Scientist: The target is a YdhG-like domain-containing protein: MSDPPKTGPTEQSVDAFIAQVEPPQRQADGITLRQFFEDVTGYEAVLWGSSLIGYGAYHYRYASGREGDSFYVGFSPRKTNLVLYLALGEDDISERLLTTLGTYRRGKSCIYVKKLTDIDLDVLRAMIEHSIHTLKTIYPS

The starting minibinder is: MDFLDLETLKELVKKYGDDYYYLIIEALEEMADKLDPQSEEYFDLMMLIRNFQVWFQQYLRKKAKQ

Modelled complex:
Amino acid sequence: MSDPPKTGPTEQSVDAFIAQVEPPQRQADGITLRQFFEDVTGYEAVLWGSSLIGYGAYHYRYASGREGDSFYVGFSPRKTNLVLYLALGEDDISERLLTTLGTYRRGKSCIYVKKLTDIDLDVLRAMIEHSIHTLKTIYPS
Amino acid sequence: MDFLDLETLKELVKKYGDDYYYLIIEALEEMADKLDPQSEEYFDLMMLIRNFQVWFQQYLRKKAKQ
Repeated sequence: MSDPPKTGPTEQSVDAFIAQVEPPQRQADGITLRQFFEDVTGYEAVLWGSSLIGYGAYHYRYASGREGDSFYVGFSPRKTNLVLYLALGEDDISERLLTTLGTYRRGKSCIYVKKLTDIDLDVLRAMIEHSIHTLKTIYPS
Repeated sequence: MDFLDLETLKELVKKYGDDYYYLIIEALEEMADKLDPQSEEYFDLMMLIRNFQVWFQQYLRKKAKQ
């Protein structure tokens, strides 16, 4: 075994994936978020793995020599939650946005939201923009 | 019990020093090697690694300004 598979985008249809999402409320929120992320980022939605809808792409190379591709921001419409993948640090902007977003829970590396109506989409827009700015500073490409 | 989260990783670096960041990254990458790269667990771990890197870069900048 020379190299393990790298995390990467798939050719699978995002629309077909969202069409299978349950429950119907999660599916409806997924449809809304898919377009919202496209509108904010200017990137097309791409399915990464089995359930991650990602936007943009960059290449990383760690000092260890490990390298691969990733997306800037994205979401996953899971059975019990919407999972948001953003890159927020401990800077003043990130902290202000987190305190104004609405009702959510923080996961290990993500944000869990039950329903889109629980959060302020203008705040989410700013969080997405800030995350991309942060990541482009770290991974210029 | 799941103690692997970003706040725990930050506290380890603060407690044991900046060089510990690199040991933690290596350990996280070894964990990723054992996971199915199509799994939710793999993607969550890779996002944790990314957010830890974002934090560390900001952490170093803050220290340099003090």

Every structure and outcome here comes from computer prediction, not measurement.

Suppose the binder gets Q58G. What happens to binding?

Colleague: Probably little change, so the starting design remains our template. Gln58, in binder helix 3, rests against target Gly89 and hydrogen-bonds to Asp91 and the Glu90 backbone. Glycine loses all this, suggesting these contacts are dispensable.

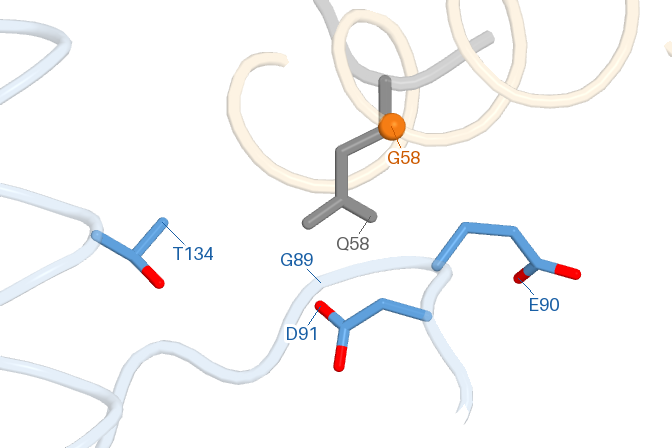
Q58G near target Gly89, Glu90 and Asp91, with the old side chain gray, the new residue orange and target residues blue. Dashes in these pictures mark polar contacts in a single prediction; the description keeps to bonds found in a majority of the models.

Scientist: Does binding rise after E7R/Q38M/M47P?

Colleague: No, it is predicted to fall, and the mutant cannot be placed reliably. Binder Met47 normally lies against target Tyr85. Proline could remove that contact and distort helix 3, though its effect is not separated from the others.

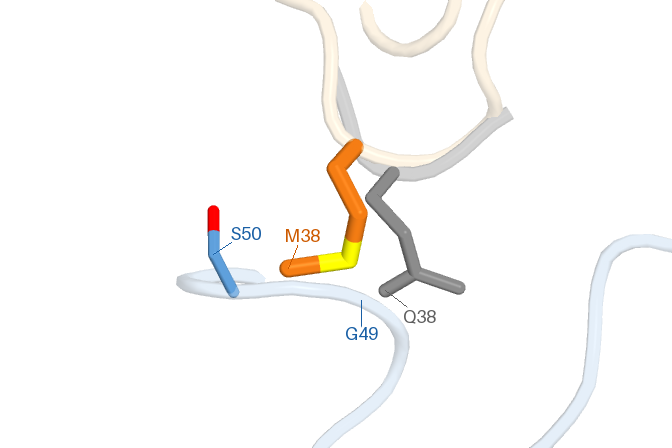
Q38M, overlaid on the template's pose, near target Gly49 and Ser50.

Scientist: How would you characterise D19E/Q38K/Q57H?

Colleague: Essentially unchanged predicted binding. Binder position 19 makes no lasting contact, and histidine, like glutamine, meets target Ile138. Loop residue Lys38 gains a backbone hydrogen bond to target Ser50, while bonds to target Arg66 and Glu90 disappear elsewhere.

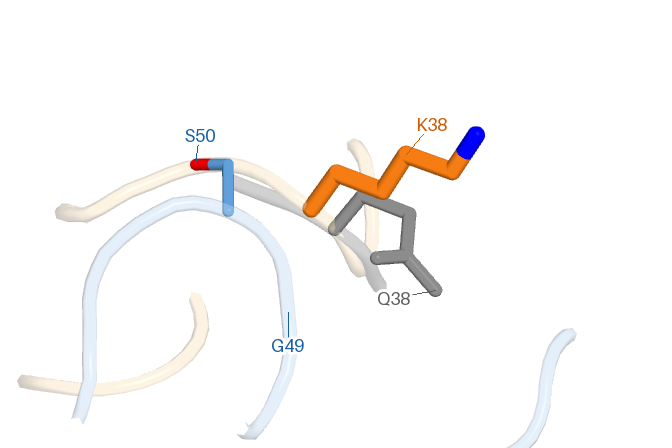
Q38K beside target Gly49 and Ser50.

Scientist: What would L4I/E7Y/L48A do?

Colleague: Likely very little. Tyrosine removes a negative charge near target Glu90, alanine gives up most of the packing against target Ser109, and position 4 stays peripheral. These effects may be small, or may cancel.

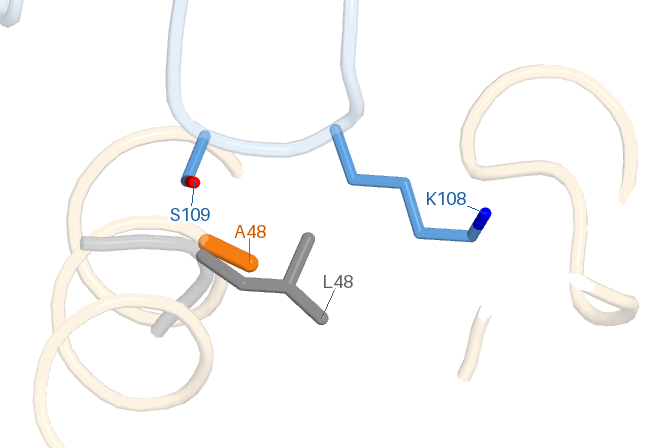
L48A beside target Lys108 and Ser109.

Scientist: Does E40H/V54W/K62Y strengthen binding?

Colleague: No, modelled binding drops, with no dependable bound arrangement. Binder Glu40 normally forms a salt bridge with target Arg78, and Val54 fits against target Thr134 and Ile138. Losing the charge or crowding that patch could each contribute.

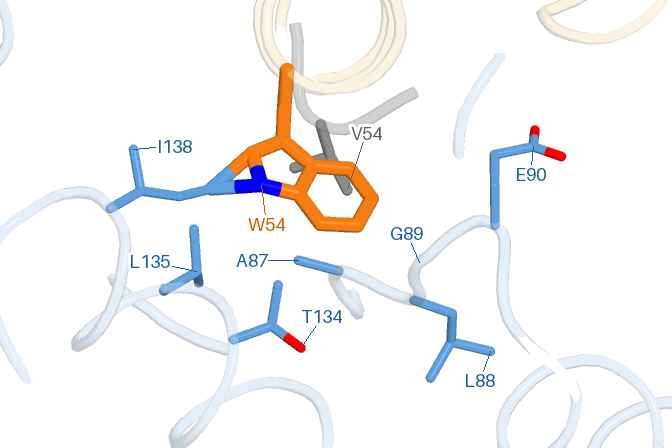
V54W near target Thr134, Leu135 and Ile138.

Scientist: What is the outcome of L4W/R50S/W55R?

Colleague: Severely impaired predicted binding, and an uncertain placement. In the template, Arg50 hydrogen-bonds to the backbone of target Phe71 and Tyr72, while Trp55 packs and hydrogen-bonds with target Glu90. Serine is presumably too short to stand in for arginine, but the blame may be shared.

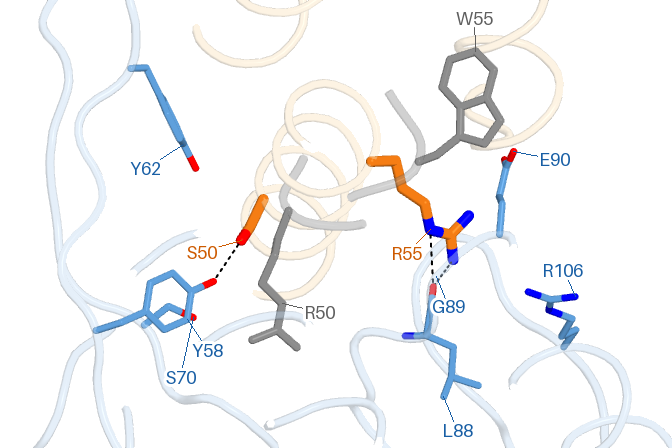
R50S and W55R with target residues including Tyr58, Ser70 and Glu90.

Scientist: Suppose we introduce E29D/E40A/R50K.

Colleague: Binding would probably weaken. Binder Asp29 gains a salt bridge with target Arg66, but Ala40 loses the one with Arg78. Lys50 bonds to the target backbone at Phe71 and no longer at Tyr72, so lysine seems an incomplete substitute for arginine's branched tip.

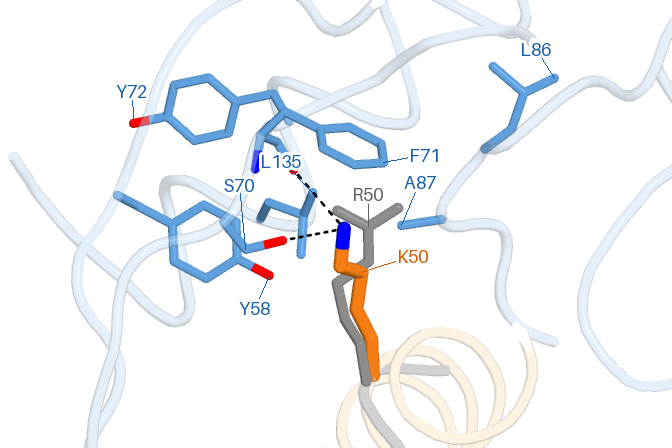
R50K near target Tyr58, Phe71, Tyr72 and Leu135.

Scientist: Is binding higher with D2N/F43E/R50H?

Colleague: No, it is predicted to fall sharply, and the complex is too uncertain to read. Besides losing Arg50, the binder loses the charge that pairs Asp2 with target Lys108, and puts an acid where Phe43 covers target Thr7 and Leu52. Any of these could hurt.

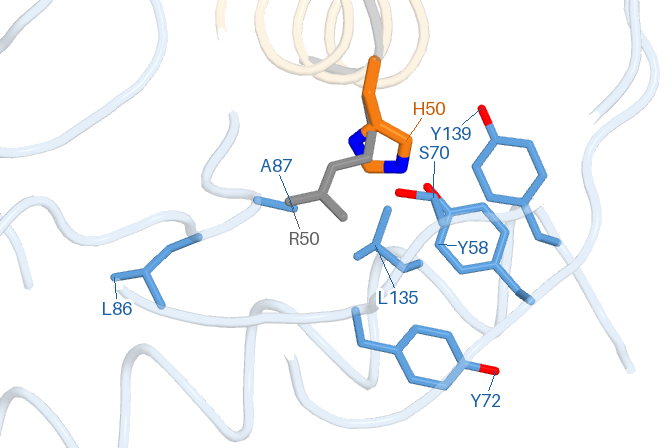
R50H, overlaid on the template's pose, near target Tyr58, Tyr72 and Leu135.

Scientist: Characterise E40S/Q53F/Q57I.

Colleague: Much weaker computed binding, without a trustworthy pose. Serine cannot keep the salt bridge to target Arg78, nor phenylalanine the hydrogen bond from binder Gln53 to target Tyr139. Those polar losses are plausible causes.

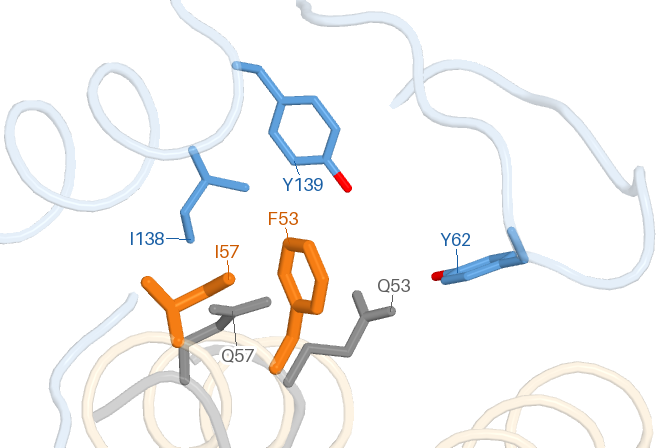
Q53F and Q57I near target Tyr62, Ile138 and Tyr139.

Scientist: What would happen with Q38K/M46R/Q57H?

Colleague: Binding would likely improve greatly, and this mutant becomes the template. In helix 3, Arg46 hydrogen-bonds to target Tyr60, where methionine only packs. Lys38 pairs backbone to backbone with target Ser50, and His57 stays against target Ile138. Helix 2 trades some contacts, with binder Ile25 now meeting target Tyr62 and Glu26 bridging to target Arg66. Since Q38K/Q57H changes little alongside D19E, M46R looks important, though it is never tested alone.

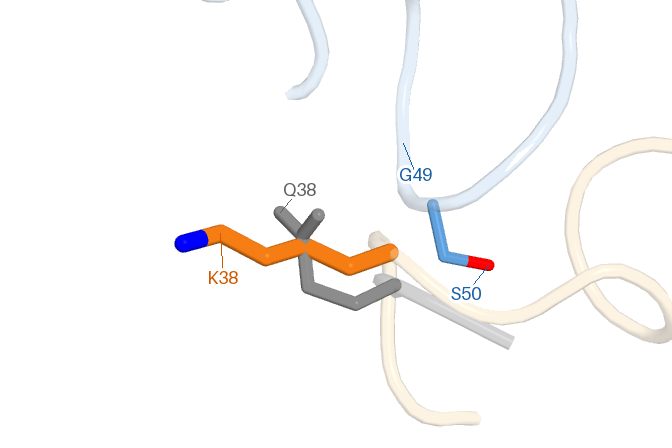
Q38K with target Gly49 and Ser50.

Scientist: Does binding rise after E26I?

Colleague: No, predicted binding falls steeply. Isoleucine cannot form the salt bridge with target Arg66, and binder Ile25 also loses target Tyr62. This lone replacement suggests the charge pair holds helix 2 against the target.

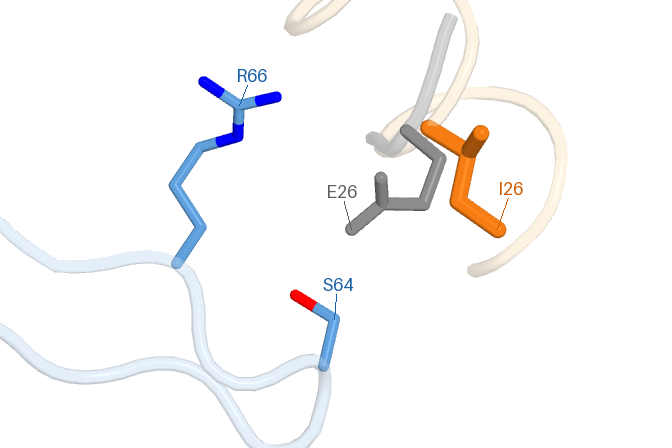
E26I near target Ser64 and Arg66.

Scientist: How does M47Q fare?

Colleague: Improved predicted binding, so it joins the template. Methionine lies against target Phe71 and Tyr85. Glutamine keeps Tyr85, meets Ser109 and Cys110, and hydrogen-bonds to the Leu86 backbone. A similarly sized side chain with a polar tip apparently suits this site.

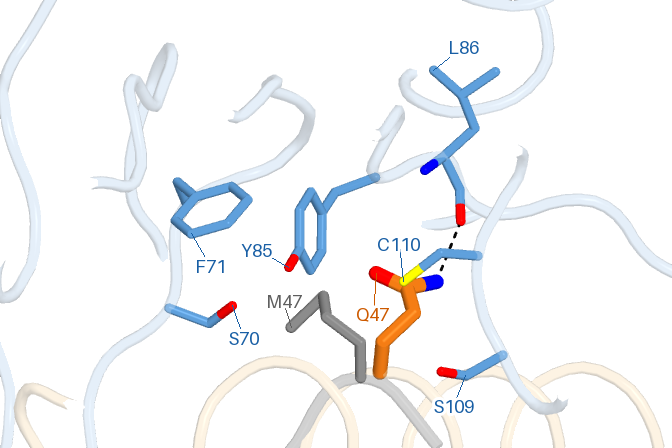
M47Q among target Tyr85, Leu86, Ser109 and Cys110.

Scientist: Suppose R61E comes next.

Colleague: Probably little change, and the template keeps arginine. Neither residue at this helix 3 position holds on to the target, which may explain why reversing the charge is tolerated.

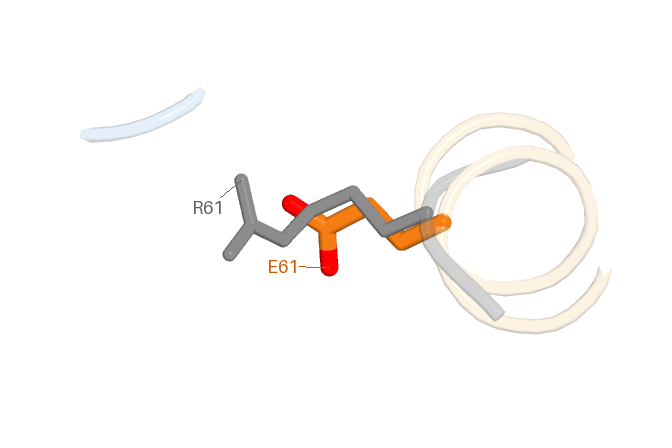
R61E, with no target residue close enough to draw.

Scientist: Does Q47W/N51A/H57W increase binding?

Colleague: No, a large drop is predicted. Both tryptophans find extra packing, but the bonds from binder Gln47 and Asn51 to the backbone of target Leu86 and Ser109 vanish. Binder Lys38 also loses its backbone pairing with target Ser50. Added bulk seems unable to compensate.

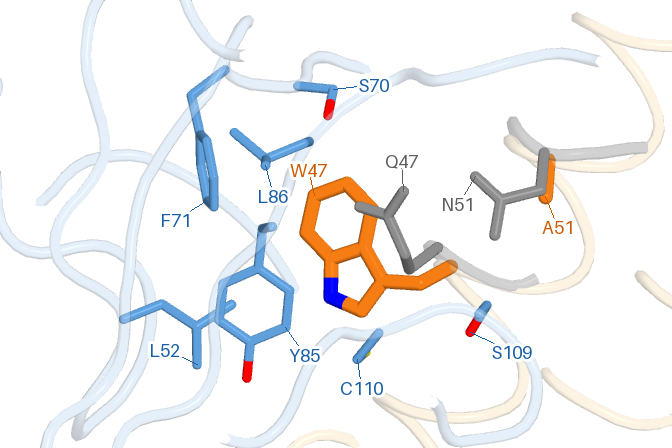
Q47W and N51A near target Tyr85, Leu86 and Ser109.

Scientist: How would you describe K38Y/L48I/Q53P?

Colleague: Impaired modelled binding. Tyr38 leans on target Ser50 without lysine's backbone bonds, and position 48 stays marginal. Pro53 loses glutamine's hydrogen bonds to target Tyr62 and Tyr139, and may also strain helix 3.

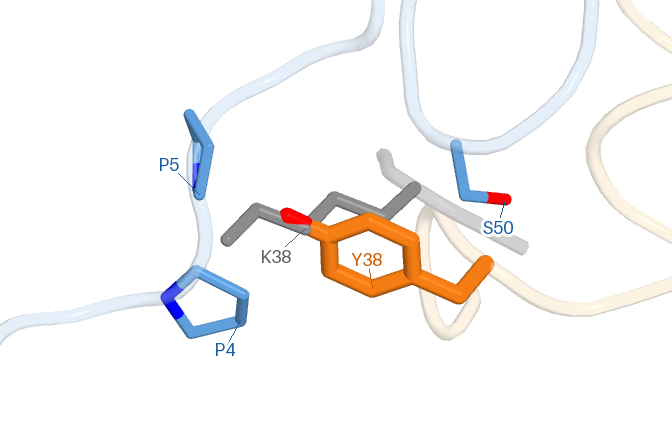
K38Y near target Pro4, Pro5 and Ser50, with the template overlaid on the mutant's pose.

Scientist: What if the binder carries R50M?

Colleague: Binding would probably weaken. Methionine nestles against target Ala87 and Leu135, but loses arginine's hydrogen bonds to Tyr58 and the backbone of Phe71 and Tyr72. This isolates position 50 and suggests that packing alone is not enough there.

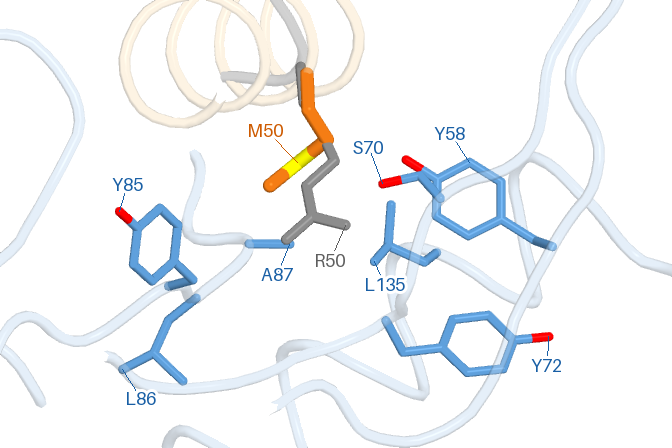
R50M near target Tyr58, Tyr72, Ala87 and Leu135.

Scientist: Does binding go up with L4M/E29R/D44E?

Colleague: No, it is expected to fall a long way. Arg29 loses the hydrogen bond to target Tyr62 and may repel target Arg66. Glu44, though still acidic, loses aspartate's bonds to target Arg78, Tyr85 and Ser109, perhaps because it is too long. Their separate costs are unknown.

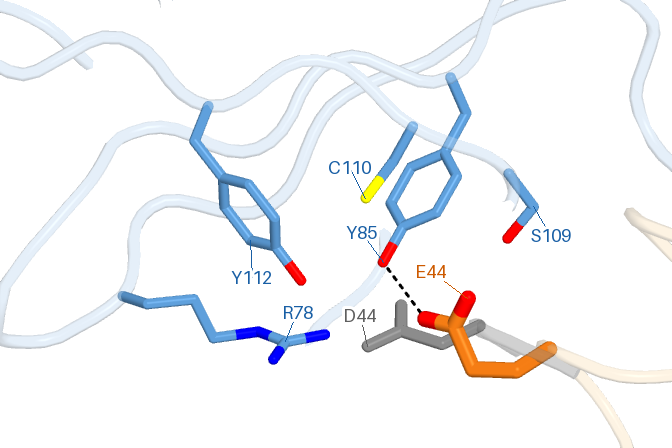
D44E near target Arg78, Tyr85 and Ser109.

Scientist: Which design is best overall?

Colleague: The one carrying Q38K/M46R/M47Q/Q57H, predicted to bind far better than the start, with a confidently modelled interface: MDFLDLETLKELVKKYGDDYYYLIIEALEEMADKLDPKSEEYFDLRQLIRNFQVWFHQYLRKKAKQ

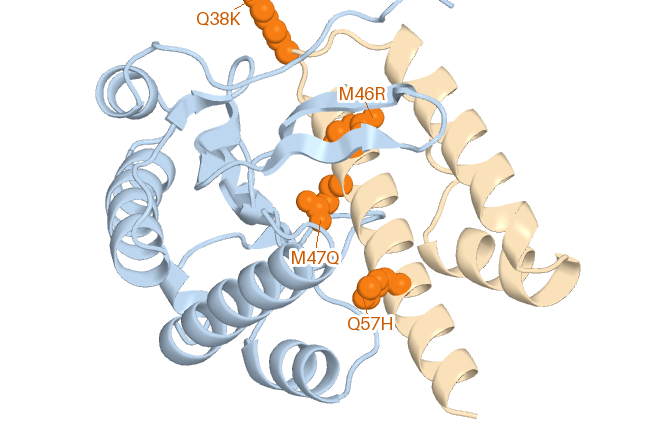
The final complex, with the target pale blue, the binder pale orange and side chains that differ from the start as orange spheres.

Scientist: What does this target want from a binder?

Colleague: The predictions favor well-placed hydrogen bonds along helix 3, supported by an acidic helix 2. Single replacements give the clearest case for binder Gln47 and Arg50, both reaching the target backbone, and for Glu26 opposite target Arg66.

Grouped replacements suggest, less firmly, Arg46 for target Tyr60, Glu29 for Tyr62, Glu40 and the short Asp44 for Arg78, and amides at binder positions 51 and 53. Binder Phe43 and Val54 supply hydrophobic packing, while positions 58 and 61 appear tolerant.

The predictions argue against exchanging the central polar groups for hydrophobic ones and, more tentatively, against prolines in helix 3, an acid at 43 or bulk at 54.